Tuning a minibinder against a Streptomyces replication-relaxation family protein

The starting design is a 77-residue minibinder that lays a strand and a helix against its target, a replication-relaxation family protein from an unclassified Streptomyces. All structures and binding outcomes here are computed predictions, not measurements.

Target sequence: MRKSNTAGSTNTARADVLRVLGVLKVATTDQIQRIAMPHLNHRHSDKPTPAKRKTARTATHTAALADLRTHRLAATGGSTATGEALRHLTLKGLEAAATELQRPLSEMGATARGAGAAGATHPMAVNETVIGLLRPKPDLAKMAADPPGVRAAAQAAVDAPGGVGSIGSYWTEVPLPV

Starting design: QNYSYVILARLKGEPEDIEYVLETLEEIREKLKEEAEEEGDDDDDDVRIRVIVELEVEDEDGNEVTVPIMKELDSAN

A model of the two together, with the target as the first chain:
């Protein structure tokens, strides 16, 4: 049974956020959505601007982050140059992420609280590298009711060469001095 | 400020994935270089990422074999 309230989020979306942030340490909501629910990538073509389209396709994970923050599992620490909030886990959030990833806490590293302050360019490049290796594929079963054009775009992504692994196959480390 | 980041991937796959991983990492490296040039040539913001992929494949006898792949992605090079 799914536990959510009228303004809340689903257990699936919260678990997605925990897993993704547990691995990446710091990310935008856009990056989380692209890894966790790639079937949303081509939705909302009816929105008039790319920014509104992005807001719509990330809404599920924005709601999940709000709930995690209410439970002191997630926080915001800085912004990208375009004003996107940088999301990270608290220590309790990292413990929850370890459970979701079935990893020992010793493999989780540290919270990304300080990494957000060190600048967004490097974490964003790390995250895009992980996404590039993953090449997350939409689940077509979740798109049965989508318009044919949206389904065709998702089908093309499924037919393209696949990536390797799942988010749980990856570890990232905090920055080290060069 | 120059930084060095590490990505470790422990993946199960097929032997064909070795070349695929290498090609993908090269594409990402080129993209990082392209983005750095567009932002100007300030060397203080160069990105350096060490990617380590441990690809586990099964041989014809069903034994697990781990193939290490390592590449350094550098926005300056």
């Amino acid at each position: 049974m799914r536990k959510s309230n009228t303004a809340g989020s689903t257990n699936t979306a919260r678990a997605d956020v925990l897993r993704v942030l547990g691995v990446l340490k710091v990310a935008t909501t856009d990056q989380i959505q692209r890894i966790a629910m790639p079937h949303l990538n081509h939705r909302h073509s009816d929105k008039p601007t790319p920014a509104k389209r992005k807001t719509a396709r990330t809404a599920t994970h924005t709601a999940a982050l709000a709930d995690l923050r209410t439970h002191r599992l997630a926080a915001t620490g800085g912004s990208t140059a375009t004003g996107e909030a940088l999301r990270h886990l608290t220590l309790k959030g990292l413990e929850a992420a370890a459970t979701e990833l079935q990893r020992p806490l010793s493999e989780m590293g540290a919270t990304a609280r300080g990494a957000g302050a060190a600048g967004a360019t490097h974490p964003m490049a790390v995250n895009e590298t992980v996404i590039g290796l993953l090449r997350p594929k939409p689940d077509l079963a979740k798109m049965a009711a989508d318009p044919p054009g949206v389904r065709a775009a998702a089908q093309a992504a499924v037919d393209a060469p696949g990536g390797v692994g799942s988010i749980g196959s990856y570890w990232t480390e905090v920055p080290l001095p060069v | 400020q120059n930084y060095s980041y590490v990505i470790l991937a422990r993946l199960k796959g097929e032997p064909e994935d070795i070349e695929y991983v290498l090609e993908t990492l090269e594409e990402i490296r080129e993209k990082l270089k392209e983005e750095a040039e567009e932002e100007g040539d300030d060397d203080d913001d160069d990105v350096r990422i060490r990617v380590i992929v441990e690809l586990e494949v099964e041989d014809e006898d069903g034994n697990e074999v781990t193939v290490p792949i390592m590449k350094e992605l550098d926005s300056a090079n």

The binder's first strand pairs with a target strand, with backbone hydrogen bonds from binder V6, L8 and R10 to target E173, W171 and S169. Binder I7 rests on target V126, T129 and V130, in a neighboring helix. The binder's first helix meets target L133 through T24 and L25, and forms a salt bridge from E27 to target R135. Farther along the chain, binder V47 and I49 cover the area around target A125.

Each step makes one or more substitutions in the running best, beginning with this design.

1. Problem: What does L8G do in the binder's first strand? Solution: It is predicted to be neutral. Glycine gives up leucine's packing against target W171 but keeps the backbone hydrogen bond to it, which suggests that the backbone matters more here than the side chain. The starting design stays.

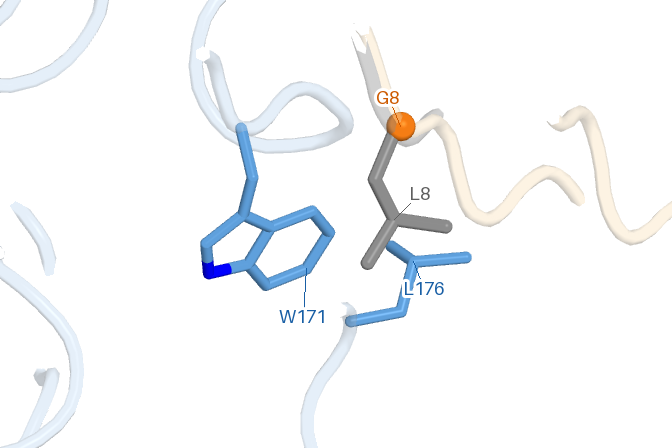
L8G near target W171 and L176, with the old side chain in gray, the new residue in orange and target residues in blue. In every panel, a dashed line is a polar contact in that particular model; the text goes by what most predictions agree on, which may be fewer bonds.

2. Problem: How does the binder fare with S4N in its opening loop and I7N in its first strand? Solution: Predicted binding is weaker. N4 gains contacts with target H122 and V126, while N7 trades isoleucine's patch on the target helix for target W171 and L176. Binder V6 also loses its backbone bond to target E173. A polar amide probably suits that largely nonpolar patch poorly, though the two substitutions cannot be separated.

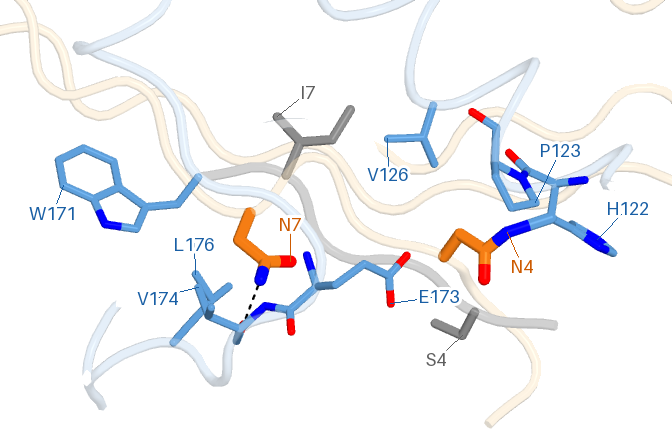
S4N and I7N among target residues including H122, V126, W171 and L176.

3. Problem: What if S4Y is paired with V51A in the second strand? Solution: The pair scores far below the running best. Y4 only grazes target H122, and A51 drops valine's faint contact with target T129 and L133. Elsewhere, binder L8, Y20 and D46 lose contacts with target W171, P161 and H122, respectively. The local changes alone hardly explain so large a fall.

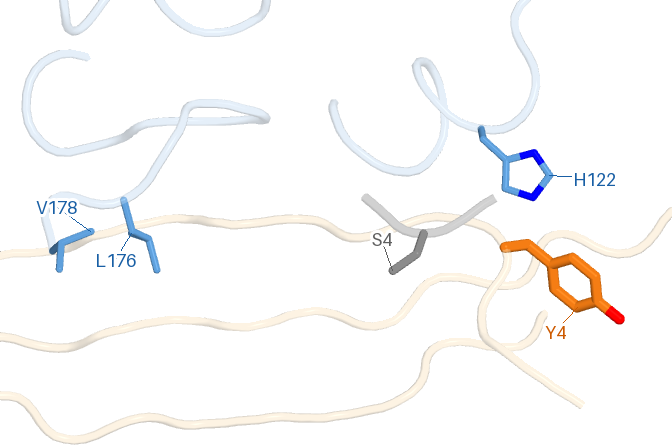
S4Y with target H122, L176 and V178.

4. Problem: What follows from L11P, in the loop after the first strand? Solution: It is predicted to be beneficial and gives a new running best. Proline sits against target V164 as leucine did, and binder L32 now reaches target A125. Proline restricts the backbone, so it may steady the loop in a shape that fits the target.

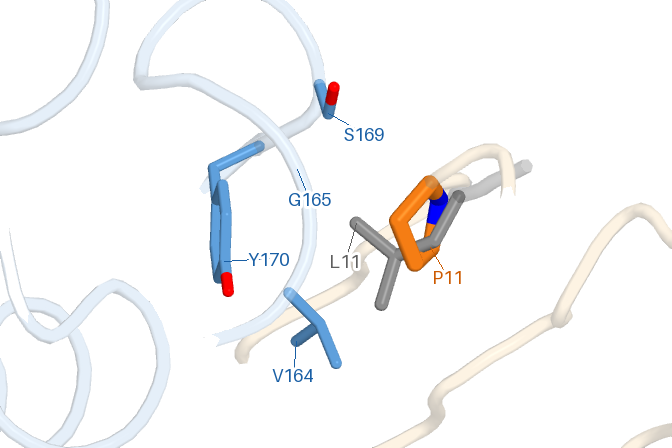
L11P beside target V164, G165, S169 and Y170.

5. Problem: Does Y3E, near the binder's N-terminus, make a difference? Solution: It scores level with the running best and is not kept. Y3 lies against target H122 in the starting design but by now has no lasting contact, and glutamate finds none either. Binder L32 slips off target A125 at no evident cost.

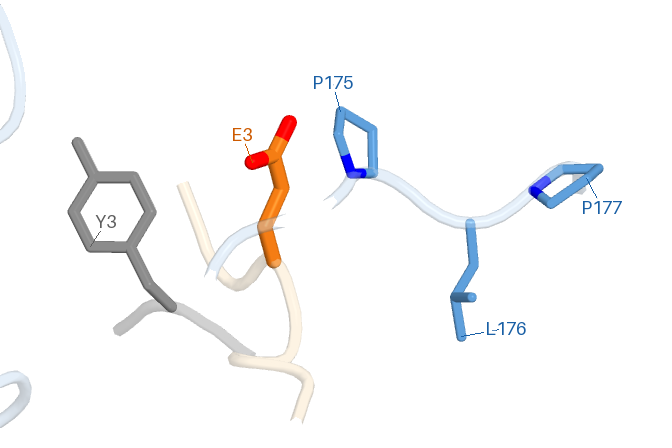
Y3E with target P175, L176 and P177.

6. Problem: What about S4T, one position along? Solution: It is predicted to be tolerated, with no gain to carry forward. Neither serine nor threonine holds on to the target, so the added methyl group appears to have little to act on.

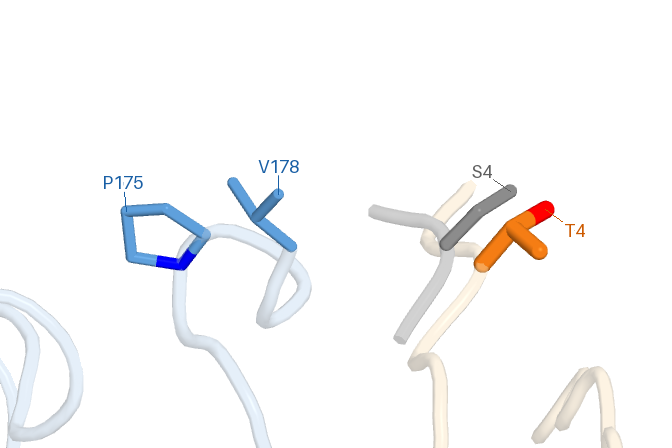
S4T with target P175 and V178.

7. Problem: How do L25F and L32I, both in the first helix, affect the design? Solution: They are predicted to be severely damaging. The leucines rest on target L133 and A125, respectively, but the variant cannot be placed reliably on the target, so its contacts are unknown. A bulky ring at 25 or a beta-branched side chain at 32 could upset the helix's fit.

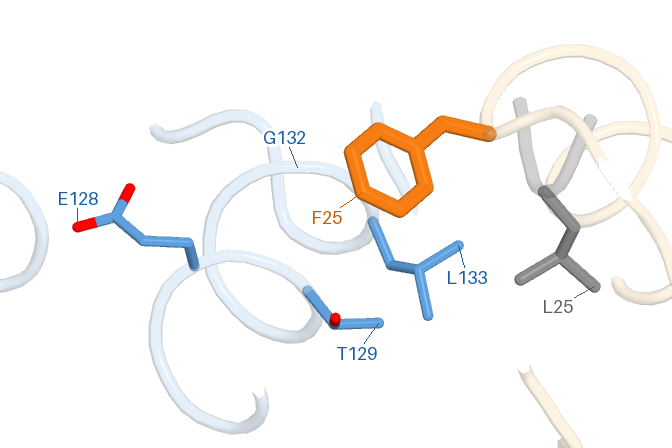
L25F with target E128, T129, G132 and L133.

8. Problem: What happens with Y20R in the first helix and D45Y in the loop before the second strand? Solution: This variant is expected to be a stronger binder and becomes the running best. Y20 touched target R135, P161 and G162, whereas R20 hydrogen-bonds to the backbone of target G162 and G163. Arginine's several donors plausibly suit a glycine-rich loop with accessible carbonyls. Y45, like the aspartate before it, only skims the target, and binder Y5 gains contact with target E173. Either substitution could contribute.

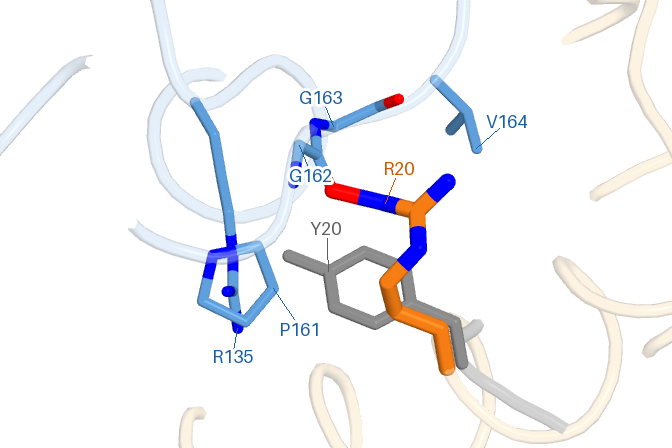
Y20R beside target R135 and the loop from P161 to V164.

9. Problem: What is the effect of R10G, just past the first strand, with I49E in the second? Solution: Predicted binding is much weaker. G10 loses the backbone bond to target S169 and the packing on target W171. E49 leaves target A125 and V126 for a hydrogen bond to target H122. The binder shifts, gaining a salt bridge from K31 to target E128 but breaking the bond from V6 to target E173. Both a looser backbone and a charge at a nonpolar site are plausible causes.

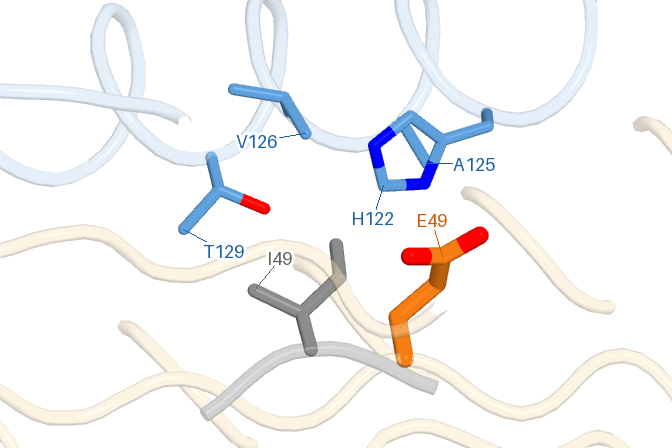
I49E with target H122, A125, V126 and T129.

10. Problem: Does Y45L change anything in the recently altered loop? Solution: It is predicted to be neutral, and Y45 stays. Both residues merely brush target T121. The aromatic ring therefore seems unnecessary for the gain in step 8, although removing the aspartate may still have mattered.

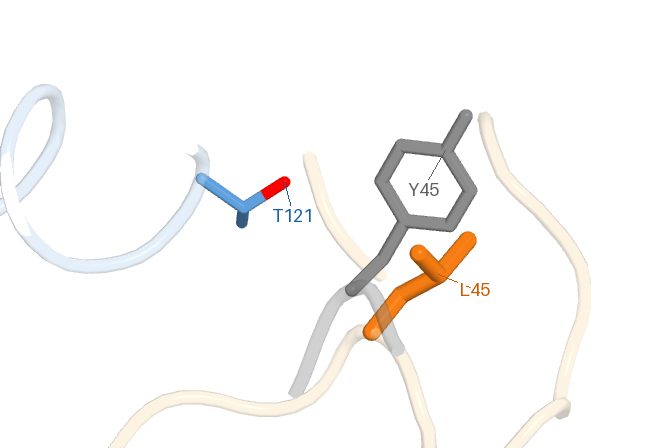
Y45L next to target T121.

11. Problem: How does the first strand respond to A9P? Solution: The substitution is predicted to be deleterious. Alanine lay against target Y170, while proline meets target W171. The backbone bond to target E173 passes from binder V6 to Y5, which loses its packing on target H122 and V126. This looks like a slip in strand register, perhaps because proline fits poorly within a paired strand.

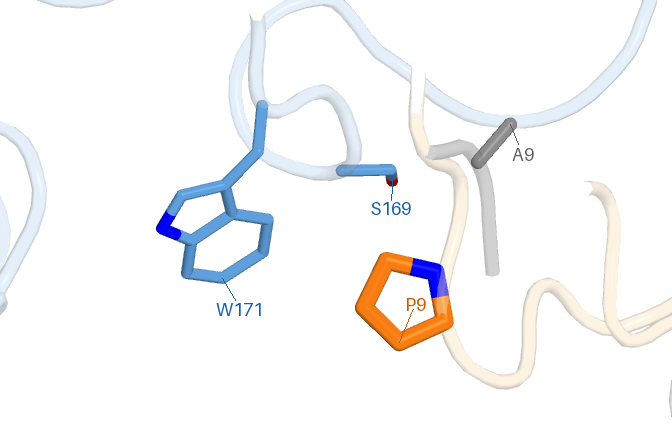
A9P near target S169 and W171, with the old binder laid onto the new pose.

12. Problem: What comes of combining Y5W and I7V in the same strand? Solution: The pair scores about even with the running best and is set aside. W5 keeps tyrosine's partners and adds target P123, while V7 retains only target V130, and binder D46 loses its bond to target H122. Valine may suffice because it is still nonpolar, or the larger ring may compensate.

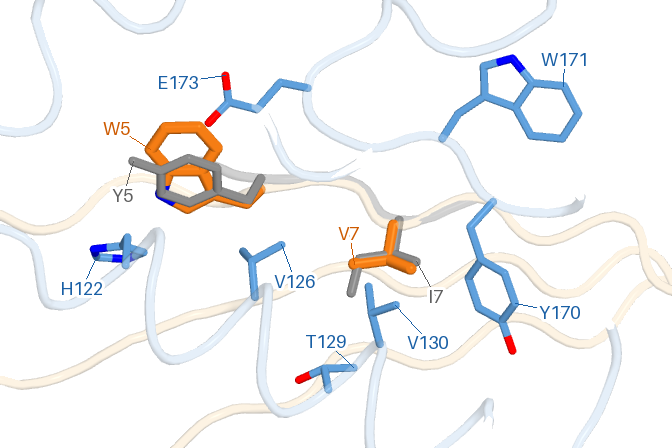
Y5W and I7V among target residues including H122, V126, V130 and E173.

13. Problem: What if Y3E comes with E35M in the first helix? Solution: Predicted binding is essentially unchanged, so neither is kept. E3 grazes target P175, and M35 reaches target E128, where glutamate had no regular partner. Binder I28 gains target L133, but binder K31 comes near the like-charged target R34. These effects may cancel, or each may be small.

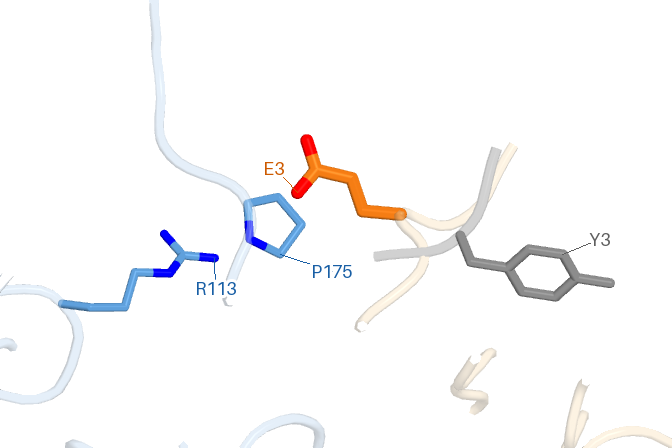
Y3E with target R113 and P175, with the old binder superimposed on the new pose.

14. Problem: How do A9H and I52V, in the first and second strands, fare together? Solution: The variant is expected to be a weaker binder. H9 loses alanine's contact with target Y170, and V52 scarcely reaches target L176, where isoleucine packed. Nearby contacts rearrange around target V164, and binder T24 loses its hydrogen bond to target R135. Together with step 11, this hints that position 9 suits alanine's small side chain, though I52V may share the blame.

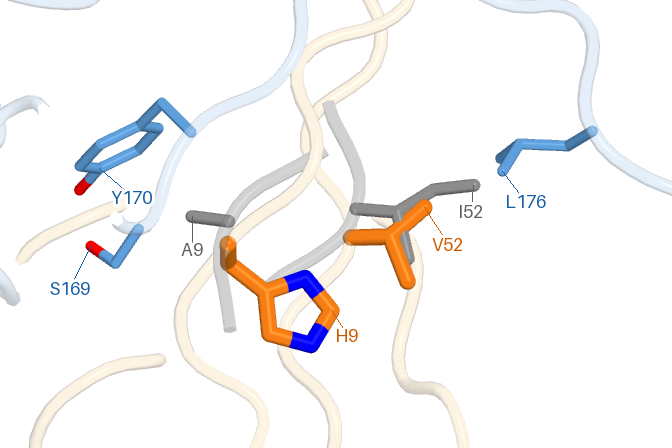
A9H and I52V with target S169, Y170 and L176.

15. Problem: What results from L8F in the first strand plus L32A in the first helix? Solution: The design scores below the running best. F8 keeps both the backbone bond and the packing with target W171 and adds target P177, while A32 no longer reaches target A125. Shortening residue 32 may be the cost, but that contact also vanishes harmlessly in step 5, so the contacts leave the cause open.

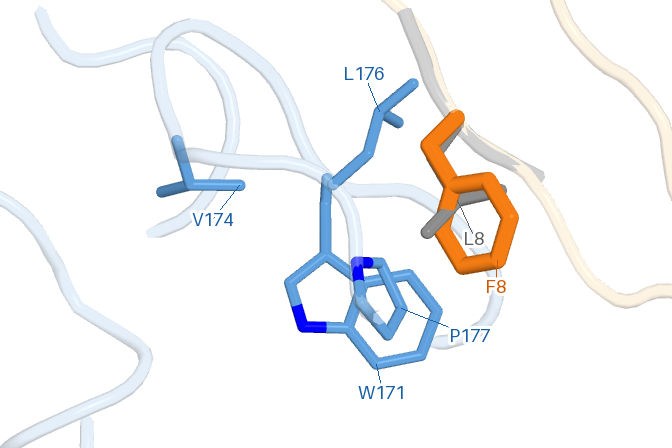
L8F with target W171, V174, L176 and P177.

16. Problem: What does Y3E do alone, now that R20 and Y45 are in place? Solution: It is again predicted to be neutral, and Y3 stays. As in step 5, neither residue engages the target steadily, and binder L32 parts from target A125.

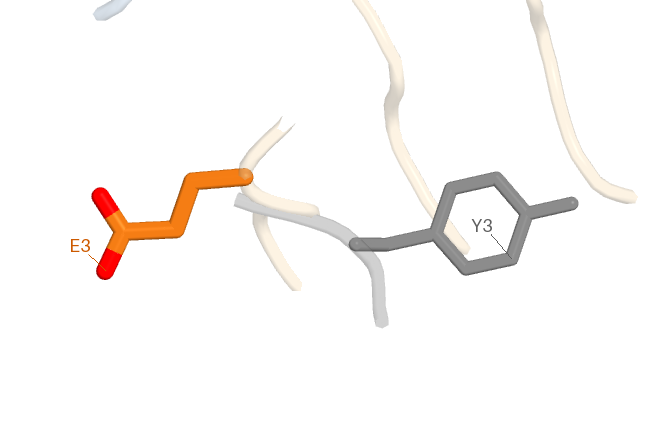
Y3E with the old binder laid onto the new pose and no target residue near enough to draw.

17. Problem: What about Y5S in the first strand with R50K in the second? Solution: The pair is predicted to be tolerated, leaving the running best in place. Serine replaces tyrosine's packing on target H122, V126 and E173 with glancing contact, and K50 drops arginine's light touch on target L176. The ring at position 5 seems less important than its contacts suggest.

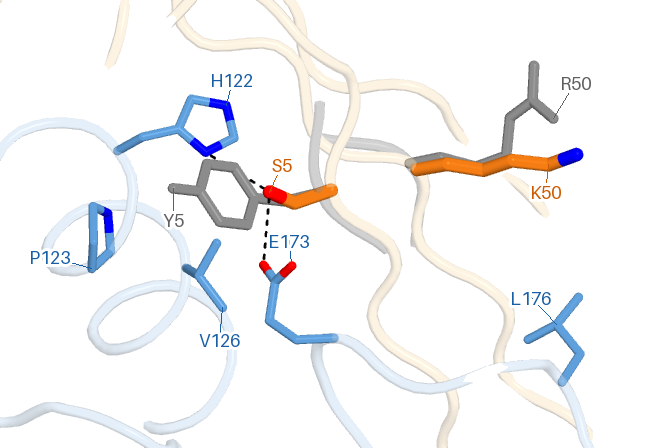
Y5S and R50K with target H122, P123, V126, E173 and L176.

18. Problem: How does the first helix take L25Y on its own? Solution: Predicted binding is far weaker. Tyrosine lies against target T129 instead of L133, and binder V47 comes away from target A125. The site probably fits leucine much better than an aromatic ring, a reading consistent with L25F in step 7.

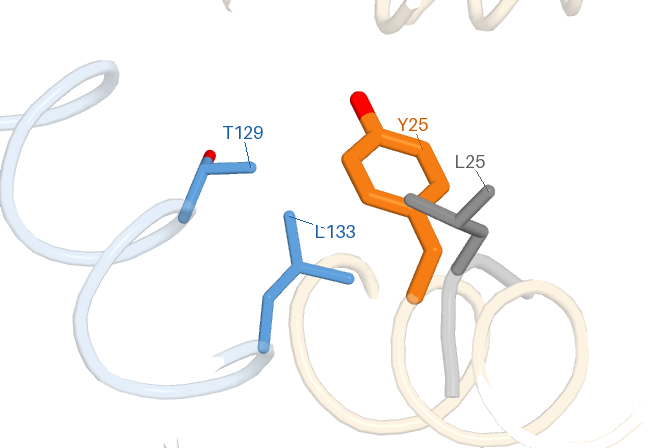
L25Y with target T129 and L133.

The best design overall comes from step 8 and carries L11P, Y20R and D45Y. It is expected to be a stronger binder than the starting design, and its interface is predicted with confidence.

Final design: QNYSYVILARPKGEPEDIERVLETLEEIREKLKEEAEEEGDDDDYDVRIRVIVELEVEDEDGNEVTVPIMKELDSAN

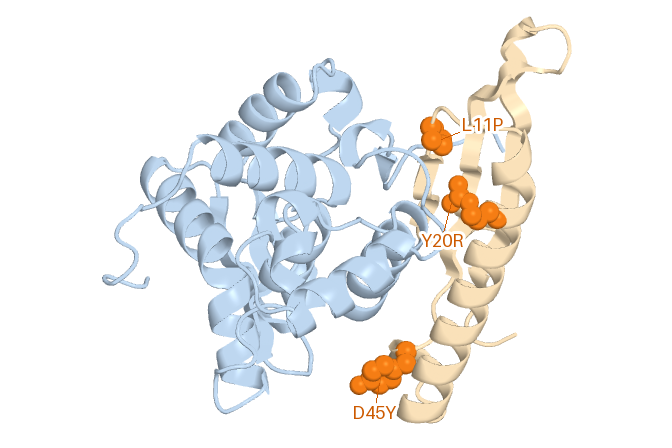
The final complex, with the target in pale blue, the binder in pale orange and the side chains that differ from the start as orange spheres.

For this target, the predictions favor a binder that pairs its backbone with the target stretch from S169 to E173, here through positions 6, 8 and 10. Alanine is preferred at binder position 9, against target Y170. The target helix from A125 to L133 appears to want aliphatic partners. The clearest case is binder L25, while the evidence for I7, L32 and I49 comes from paired substitutions.

Near the target's glycine-rich loop, the predictions favor proline at binder position 11, and arginine at 20 as tested alongside D45Y. Binder T24 and E27 supply polar partners for target R135, and binder I28 and V47 add packing, though none of these is varied. Binder positions 3, 5 and 8 accept very different side chains, and 45 takes leucine as readily as tyrosine.

The predictions argue against an aromatic ring at 25 and proline at 9. With less certainty, they also discourage a polar residue at 7, histidine at 9, glycine at 10 and a charge at 49. In these designs, new contacts elsewhere do not make up for disturbed strand pairing.